# An antibody Fv against a DUF5615 domain protein

The starting design is an antibody Fv, modelled with loops from both chains resting on a DUF5615 domain-containing protein from Candidatus Portnoybacteria. All structures and effects on binding described here are computed, and none has been tested by experiment.

Target: MKGFIADENIAPIVIKTLRDKGFDVLGIGENKFYAMNDEEILKLAEKQKRIIITHDKDFGNLIHQFHQKHRGVILLRLRDQSPQNVIRYLIPFLKKFKLKKLEDKLIIIREGVVKIL

Starting design: VH: DVQLQESGPSLVKPSQTLSLTCSVTGDSSYAPRLSWIRKFPGNRLEYMGYVGRYYGPLYNPSLKSRISITRDTSKNQYYLDLNSVTTEDTATYYCANRYLTYWGQGTLVTVSA VL: DIVLTQSPATLSVTPGNSVSLSCRASQSVSRLLHWYQQKSHESPRLLIKYASTLESGIPSRFRGRGRGTRFRLSINSVETEDFGMYFCQQSKQFPLTFGGGTKLEIK

The two are predicted to dock like this:
């Protein structure tokens, strides 16, 4: 696993914090890939061996129901989706679990609960 | 779930700016990428553009210098401004999420002298 | 822009019969083609996403098929609630575009 792709709904400070912790992050918004559809984002993630981080629950449709090829997806389903709350739950999770254990998984993070499918 | 509702004037004079608001309610902890779409008389639908939470906007080139899509994070509201309107901008205007799965009720805007 | 051409423009059907609607794209959209229903005075309602996946809450009599440039929406045993406009929409390339619609009406 090389690192992450941050969907455009991931705050810039979250991306910065991940990079400060040594993670390799490609930001969809930073690269102005606004026109990329979900299939193109999945193909980019597969090619670059990156885990996708997103708030968008509909993104999981391509993973769960279509069996689309992917390298892993982290779906942030927090009640408080502020950047500070994302950092509070995402960073400790990533420190606890090695990237290879997350490979090809759909990971759903809620406050105090993580579900790996 | 997210709920979307358009609001604004129903009548705009030619050459003026058409200004609409989309209010997002329901799951307020999530602020979607928000799109504007319009439906002309005769059932033609046109995707106008979008703005994301942290990035964008991106506009349909057909509207480029006339369109502005913005948001107010504190109010969870999104705004459409279309300047220099003509009668050909008469349409029902909708806001919708990124995947066009949740749509507002739509608001008819008539451009007439 | 990717042009979506729907046919027929109007389709008259007696309830209980089955119908099929066509959408053709000017270039490949892969599976990134979606179908919407719009009844009078309502907003568009997503029926089928990604060519063939039924949206939650949509009756199983609706079925989507296709890939690339040719797509079809089928309705088995049309019910009176199914009459209205149907649009295809592509998400392969910005700007997103819609077909011109097919009106499904009672015969």
């Amino acid at each position: 696993m090389k690192g992450f792709i941050a969907d455009e709904n991931i705050a810039p400070i979250v991306i910065k914090t991940l990079r400060d912790k040594g993670f390799d992050v490609l930001g969809i918004g930073e690269n102005k890939f606004y026109a990329m559809n979900d299939e193109e984002i999945l193909k980019l993630a597969e090619k670059q061996k990156r885990i996708i981080i997103t708030h968008d629950k509909d993104f999981g449709n391509l993973i769960h129901q279509f069996h689309q090829k992917h390298r892993g997806v982290i779906l942030l389903r927090l009640r408080d989706q502020s950047p500070q709350n994302v950092i509070r739950y995402l960073i400790p999770f990533l420190k606890k679990f090695k990237l290879k254990k997350l490979e090809d998984k759909l990971i759903i993070i809620r406050e105090g609960v993580v579900k790996i499918l | 779930d997210v709920q979307l509702q358009e609001s604004g004037p129903s009548l705009v004079k030619p050459s003026q700016t058409l200004s609409l608001t989309c209010s997002v309610t329901g799951d307020s902890s999530y602020a979607p990428r928000l799109s504007w779409i319009r439906k002309f008389p005769g059932n033609r639908l046109e995707y106008m553009g979008y703005v994301g939470r942290y990035y964008g906007p991106l506009y349909n080139p057909s509207l480029k210098s006339r369109i502005s899509i913005t948001r107010d994070t504190s109010k969870n509201q999104y705004y459409l401004d279309l300047n220099s309107v003509t009668t050909e901008d008469t349409a029902t205007y909708y806001c919708a999420n990124r995947y066009l799965t949740y749509w507002g009720q739509g608001t008819l805007v008539t451009v007439s002298a | 822009d990717i042009v979506l051409t729907q046919s027929p423009a109007t389709l008259s059907v007696t309830p209980g019969n089955s119908v099929s609607l066509s959408c053709r794209a000017s270039q490949s959209v892969s599976r990134l083609l979606h179908w919407y229903q719009q009844k009078s005075h309502e907003s568009p309602r997503l029926l089928i996403k990604y060519a063939s996946t039924l949206e939650s809450g949509i009756p199983s009599r609706f079925r989507g098929r296709g890939r690339g440039t040719r797509f079809r929406l089928s309705i088995n045993s049309v019910e009176t609630e199914d009459f209205g406009m149907y649009f295809c929409q592509q998400s392969k390339q910005f700007p997103l575009t819609f077909g011109g619609g097919t009106k499904l009406e009672i015969k």

Numbering runs sequentially along each chain rather than following an antibody scheme. VH Y50, Y54, Y55 and L58, all in CDR-H2, cover a surface that includes target E8, P12 and Y34, while VH R33 pairs with target E8. In CDR-H3, VH R98 and Y99 face the acidic target residues D7, D38, D56 and D58. The VL loops meet target N37, E39, L62 and F66. Each design is compared with the current lead, initially this starting Fv.

## The heavy-chain loops

VH Y102F leaves predicted binding unchanged. The tyrosine only grazes target K57, and phenylalanine, which lacks its hydroxyl, makes no persistent contact. VH Y30 also loses its packing on target H55 and Q81, at no apparent cost.

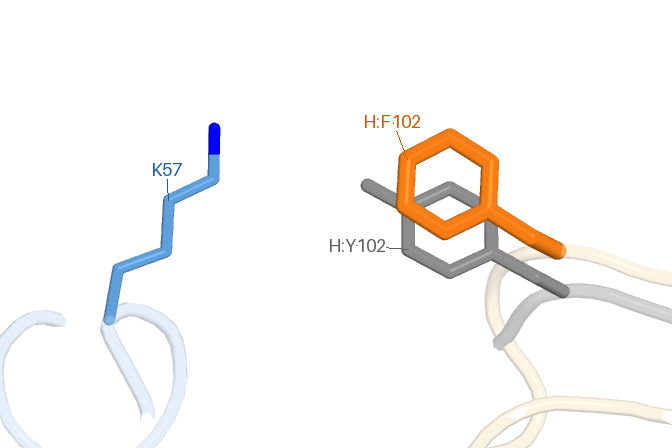
VH Y102F near target K57, with the old side chain in gray, the new one in orange and target residues in blue. Here and below, any dashes link polar atoms that lie close in one sampled model; the text goes by what most predictions agree on, which may be fewer bonds.

VH Y55D is predicted to impair binding. The tyrosine lies against target E8, G29, E30 and Y34, whereas the shorter aspartate keeps only E8 and Y34 and brings a negative charge close to E8. That glutamate also trades its salt bridge with VH R33 for one with VH R98. Lost packing and charge repulsion probably both contribute, and the starting design remains the lead.

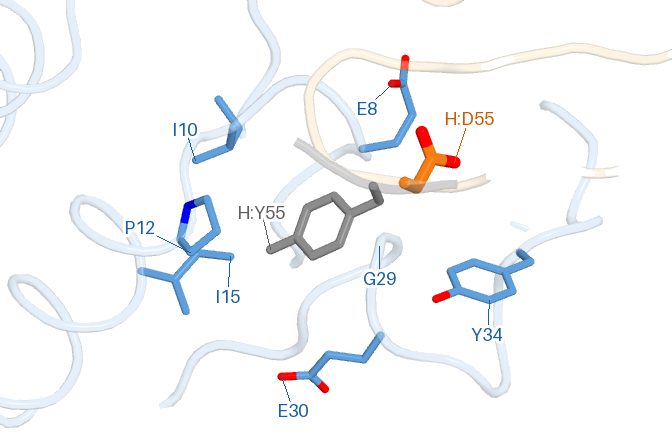
VH Y55D with target E8, G29, E30 and Y34.

## The light-chain loops

VL R31K is predicted to be tolerated, without gain. Arginine rests against target F66, while lysine keeps the positive charge but finds no stable partner. The arginine's contact therefore seems to be worth little.

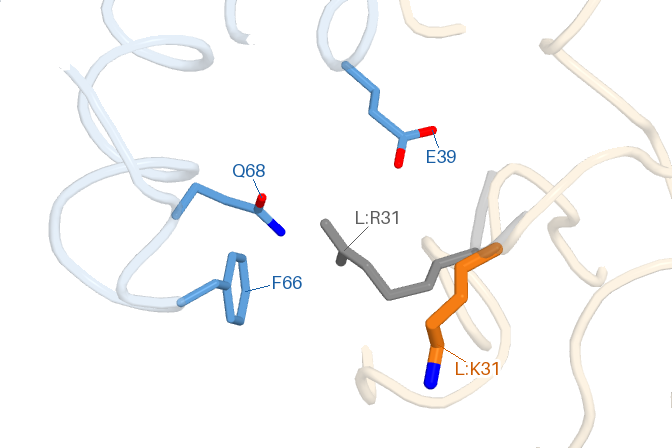
VL R31K with target E39, F66 and Q68.

With VL F94G, predicted binding is about the same. The phenylalanine only brushes target A35, and glycine gives up even that, while VH R98 gains a salt bridge to target E8. A large side chain can evidently be dispensable when little of it meets the target.

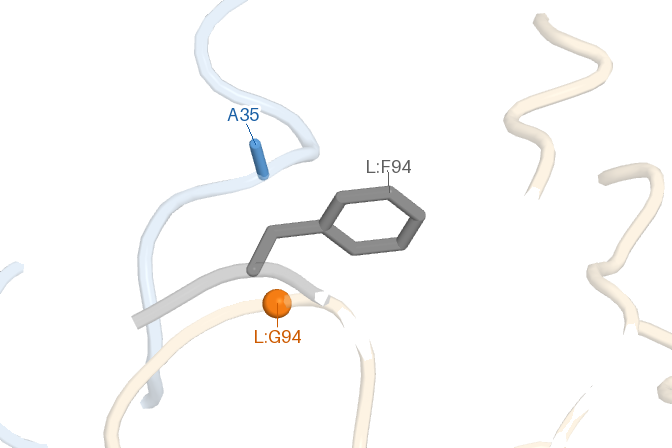
VL F94G beside target A35.

VL L32N is expected to have little effect on affinity. Leucine's packing against target N37 gives way to a hydrogen bond from asparagine to target E39. The two interactions may be of similar value, since a polar group must shed water to form its new bond.

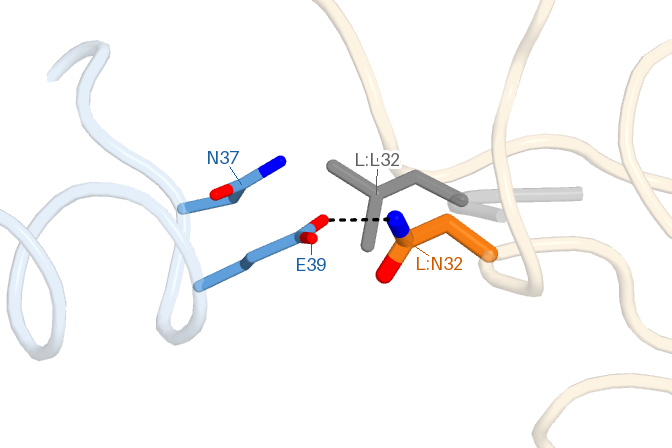
VL L32N with target N37 and E39.

VL S30R makes the Fv no more or less likely to bind, by the model. Serine's hydrogen bond to target E39 becomes a salt bridge. The charges are complementary, but the cost of desolvating and ordering a long, flexible side chain may cancel the benefit.

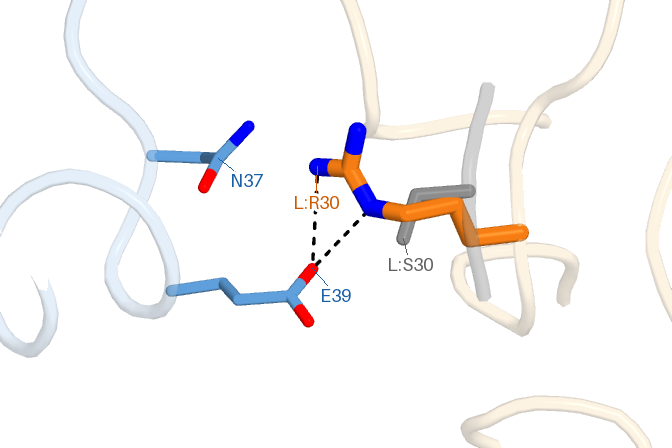
VL S30R with target N37 and E39.

For VL R31P, predicted binding is unchanged. Proline lies against target F66 as arginine does, despite having no charge and restricting the backbone. This position does not appear to need a cation, though removing one brings no gain by itself.

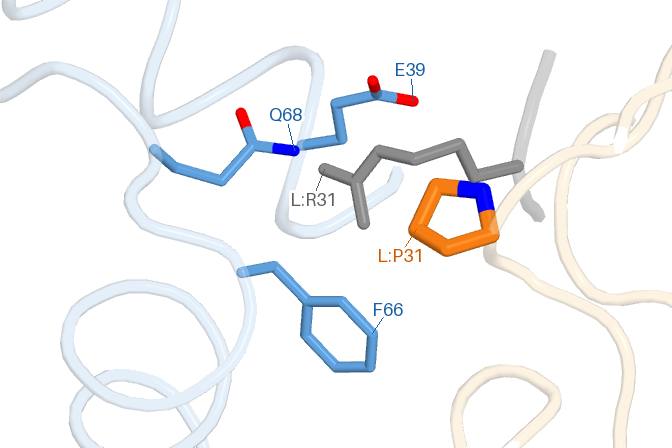
VL R31P with target E39, F66 and Q68.

VL R31F is predicted to improve binding. Phenylalanine keeps the contact with target F66 and extends it to L62, and across the interface VH Y55 picks up target P12. Arginine, lysine and proline all miss L62, which suggests that the advantage comes from a broad nonpolar ring covering more of this hydrophobic helical patch. This design becomes the current lead.

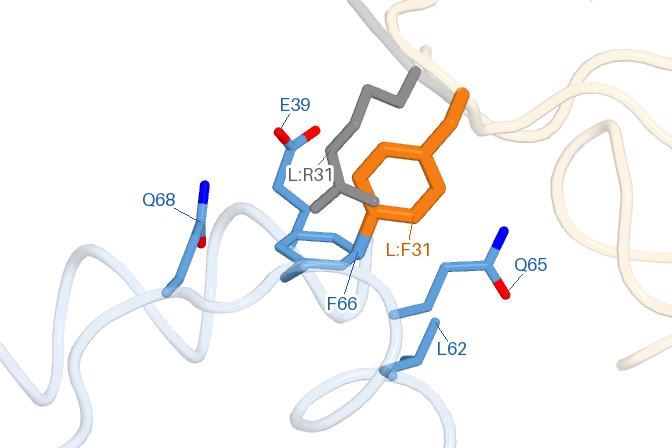
VL R31F with target L62, Q65, F66 and Q68.

## The acidic cluster and its surroundings

VH R98K, made on the lead carrying VL R31F, is predicted to be tolerated. Arginine forms a salt bridge with target D38, while lysine holds no lasting contact, and VH Y55 slips away from target P12. The contacts do not explain why these losses cost so little. Arginine is retained.

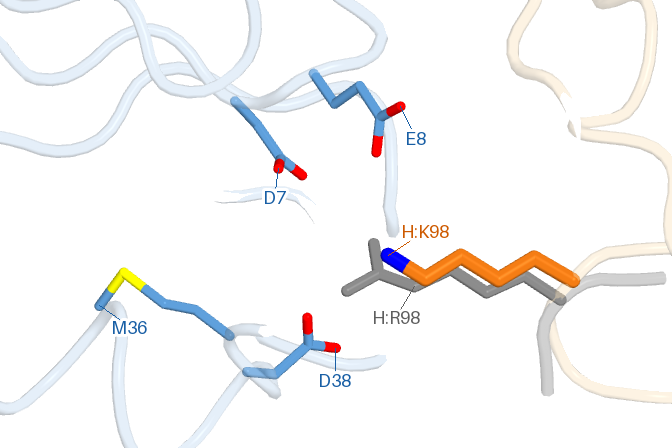
VH R98K with target D7, E8, M36 and D38.

VL L32M leaves predicted binding where it is. Methionine sits against target N37 just as leucine does, so the more flexible side chain finds nothing new. Leucine, asparagine and methionine all appear acceptable here.

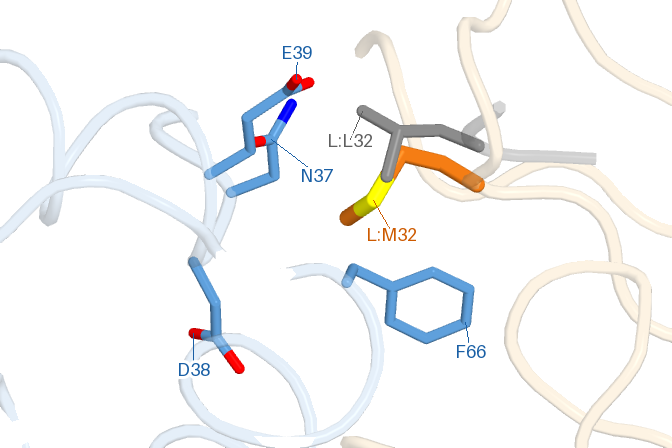
VL L32M with target N37, D38, E39 and F66.

VH Y99K is expected to enhance affinity. Tyrosine hydrogen-bonds to target D38 and D56 and leans on D56. Lysine instead forms salt bridges with D38, D56 and D58, and VH Y50 gains packing on target E8 as VH Y30 leaves target Q81. Closely grouped carboxylates create a strongly negative site, which an ammonium group probably satisfies better than a neutral hydroxyl can. The current lead now carries VL R31F + VH Y99K.

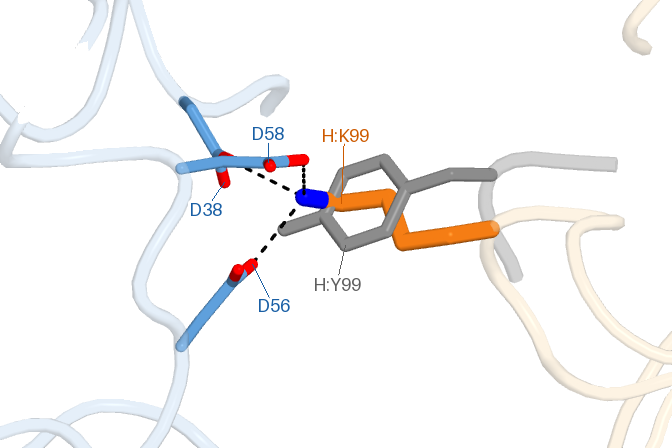
VH Y99K with target D38, D56 and D58.

With VH K99H, predicted binding is reduced. Histidine packs against and hydrogen-bonds to target D56 and D58, but it misses D38 and replaces none of lysine's salt bridges. VH R98 pairs with target D38 and D56, evidently without making up the loss, and VH Y50 loses its packing on target E8. Histidine is mostly uncharged at neutral pH, so, like tyrosine, it suggests that hydrogen bonding is a poor substitute for charge here. Lysine stays.

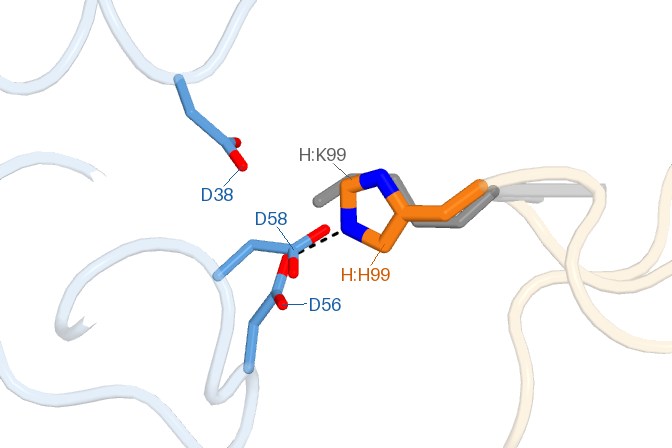
VH K99H with target D38, D56 and D58.

## CDR-H1, CDR-H2 and the neighboring loops

VH S29R is predicted to make little difference to binding. Serine touches target D80 and hydrogen-bonds to the backbone of Q81. Arginine keeps the D80 contact but loses the hydrogen bond and forms no salt bridge. Placing opposite charges near one another does not ensure that they pair.

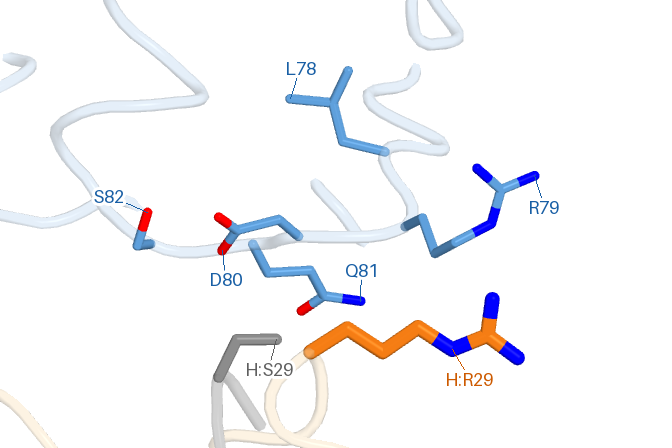
VH S29R with target R79, D80, Q81 and S82.

VH Y55V is predicted to be severely damaging. Valine still touches target E8, G29 and Y34, but lacks tyrosine's contact with E30. The disturbance spreads: VH G56 loses its backbone hydrogen bond to target Y34, and packing is lost between VH Y50 and target E8 and between VL F94 and target A35. New contacts from VH Y30, R33 and R98 do not compensate.

Valine is uncharged, so repulsion cannot be the whole reason that this position resists change. Both valine and aspartate are much smaller than tyrosine, which suggests that the ring spans the site and helps to seat CDR-H2. The current lead keeps its tyrosine.

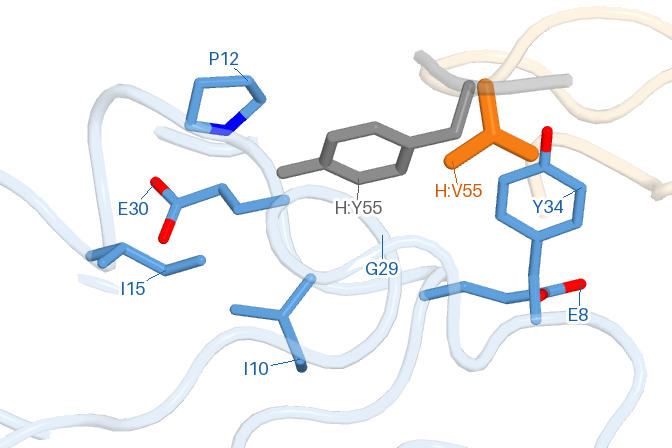
VH Y55V with target E8, G29, E30 and Y34.

VL T53V is predicted to be neutral for binding. Threonine hydrogen-bonds to target Q65, while the similarly shaped valine, lacking a hydroxyl, rests on target F66 instead. At this border between polar and nonpolar surface, one contact seems to replace the other.

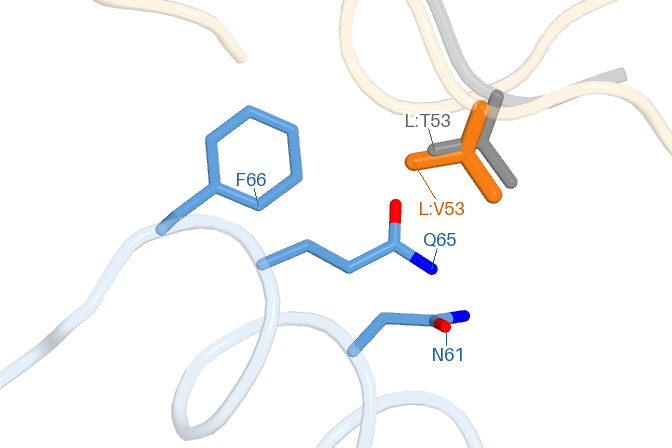
VL T53V with target N61, Q65 and F66.

After VL S91A, predicted binding is unchanged. Serine and alanine each make only glancing contact with target N37, so the hydroxyl appears to offer the target little. VH Y30 regains its packing on target Q81, with no evident benefit.

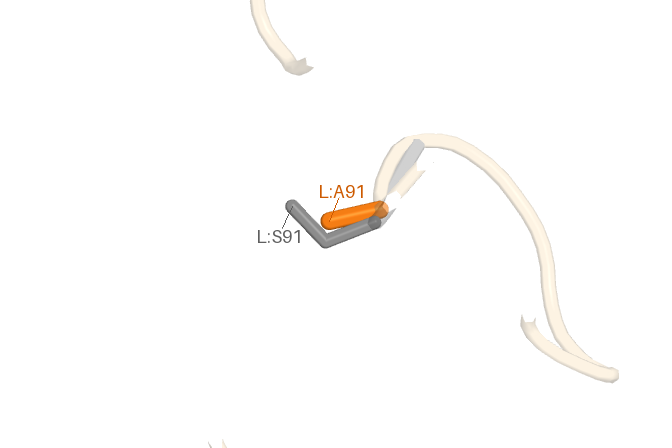
VL S91A, with no target residue close enough to be drawn.

VH R98K, now made with VH K99 in place, is again predicted to be tolerated. In this lead the arginine only skims target Y34, and lysine does the same. With VH K99 engaging the aspartates, position 98 seems to have little direct role.

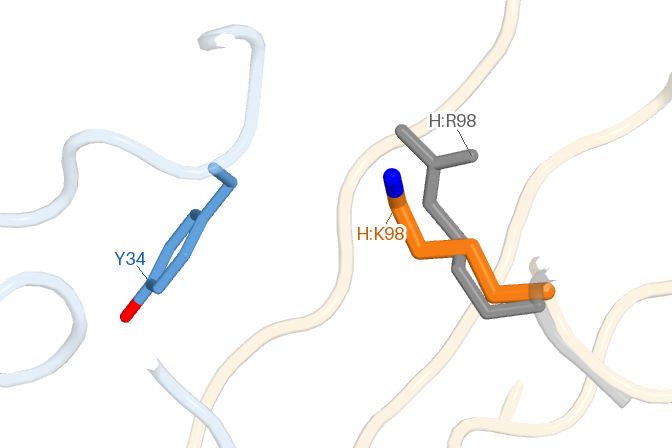
VH R98K beside target Y34.

VH S29D is expected to leave affinity about the same. Serine's packing on target D80 and its hydrogen bond to the Q81 backbone disappear, and the new carboxylate sits near that of D80. The contacts do not account for the lack of a penalty, although tolerance of both arginine and aspartate suggests a loosely held, solvated edge.

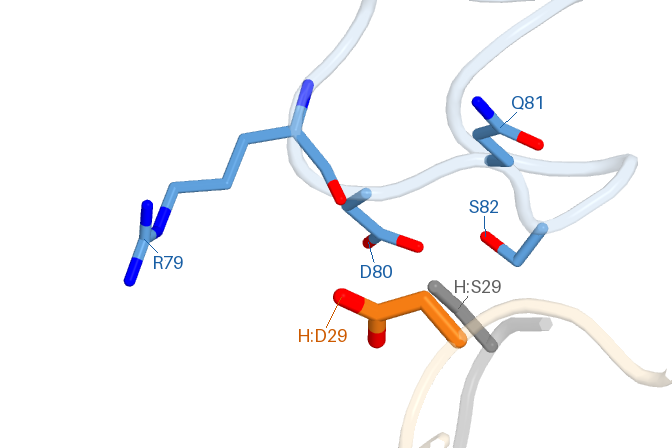
VH S29D with target R79, D80, Q81 and S82.

## The assembled interface

The best design overall is VL R31F + VH Y99K. It is predicted to bind far better than the starting Fv, and its interface is modelled with confidence. Each mutation was introduced alone and improved predicted binding over the lead of the time.

Final design: VH: DVQLQESGPSLVKPSQTLSLTCSVTGDSSYAPRLSWIRKFPGNRLEYMGYVGRYYGPLYNPSLKSRISITRDTSKNQYYLDLNSVTTEDTATYYCANRKLTYWGQGTLVTVSA VL: DIVLTQSPATLSVTPGNSVSLSCRASQSVSFLLHWYQQKSHESPRLLIKYASTLESGIPSRFRGRGRGTRFRLSINSVETEDFGMYFCQQSKQFPLTFGGGTKLEIK

In this complex VL F31 lies against target L62, F66 and Q68, with VL Y50 also covering L62 and F66. VH K99 engages the aspartate cluster, where VL K49 also pairs with target D58. CDR-H2 retains its hold around target E8 and Y34.

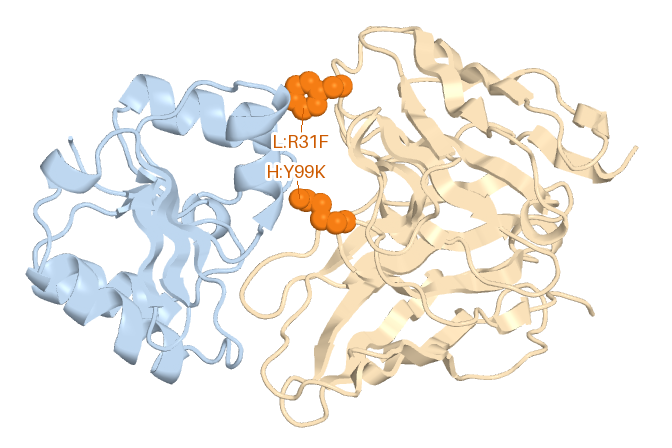
The whole final complex, with the target in pale blue, the binder in pale orange and the side chains that differ from the start as orange spheres.

## What the target asks of a binder

The predictions favor a large aromatic side chain at VH 55, a positive charge at VH 99 and a broad hydrophobic ring at VL 31. Tyrosine at VH 55 spans target E8, G29, E30 and Y34. Lysine at VH 99 matches target D38, D56 and D58, and phenylalanine at VL 31 covers target L62 and F66. VH R33, Y50, Y54 and L58 and VL Y50 also contribute contacts, but they were not mutated, so their importance is inferred from the structure alone.

The predictions argue against small or acidic side chains at VH 55 and against neutral hydrogen-bonding rings in place of lysine at VH 99. They are largely indifferent to the mutations tried at VH 29, 98 and 102 and VL 30, 32, 53, 91 and 94, even where a salt bridge is gained or lost. On this target, the model favors side chains that match a whole patch in size and charge over those that add an isolated contact.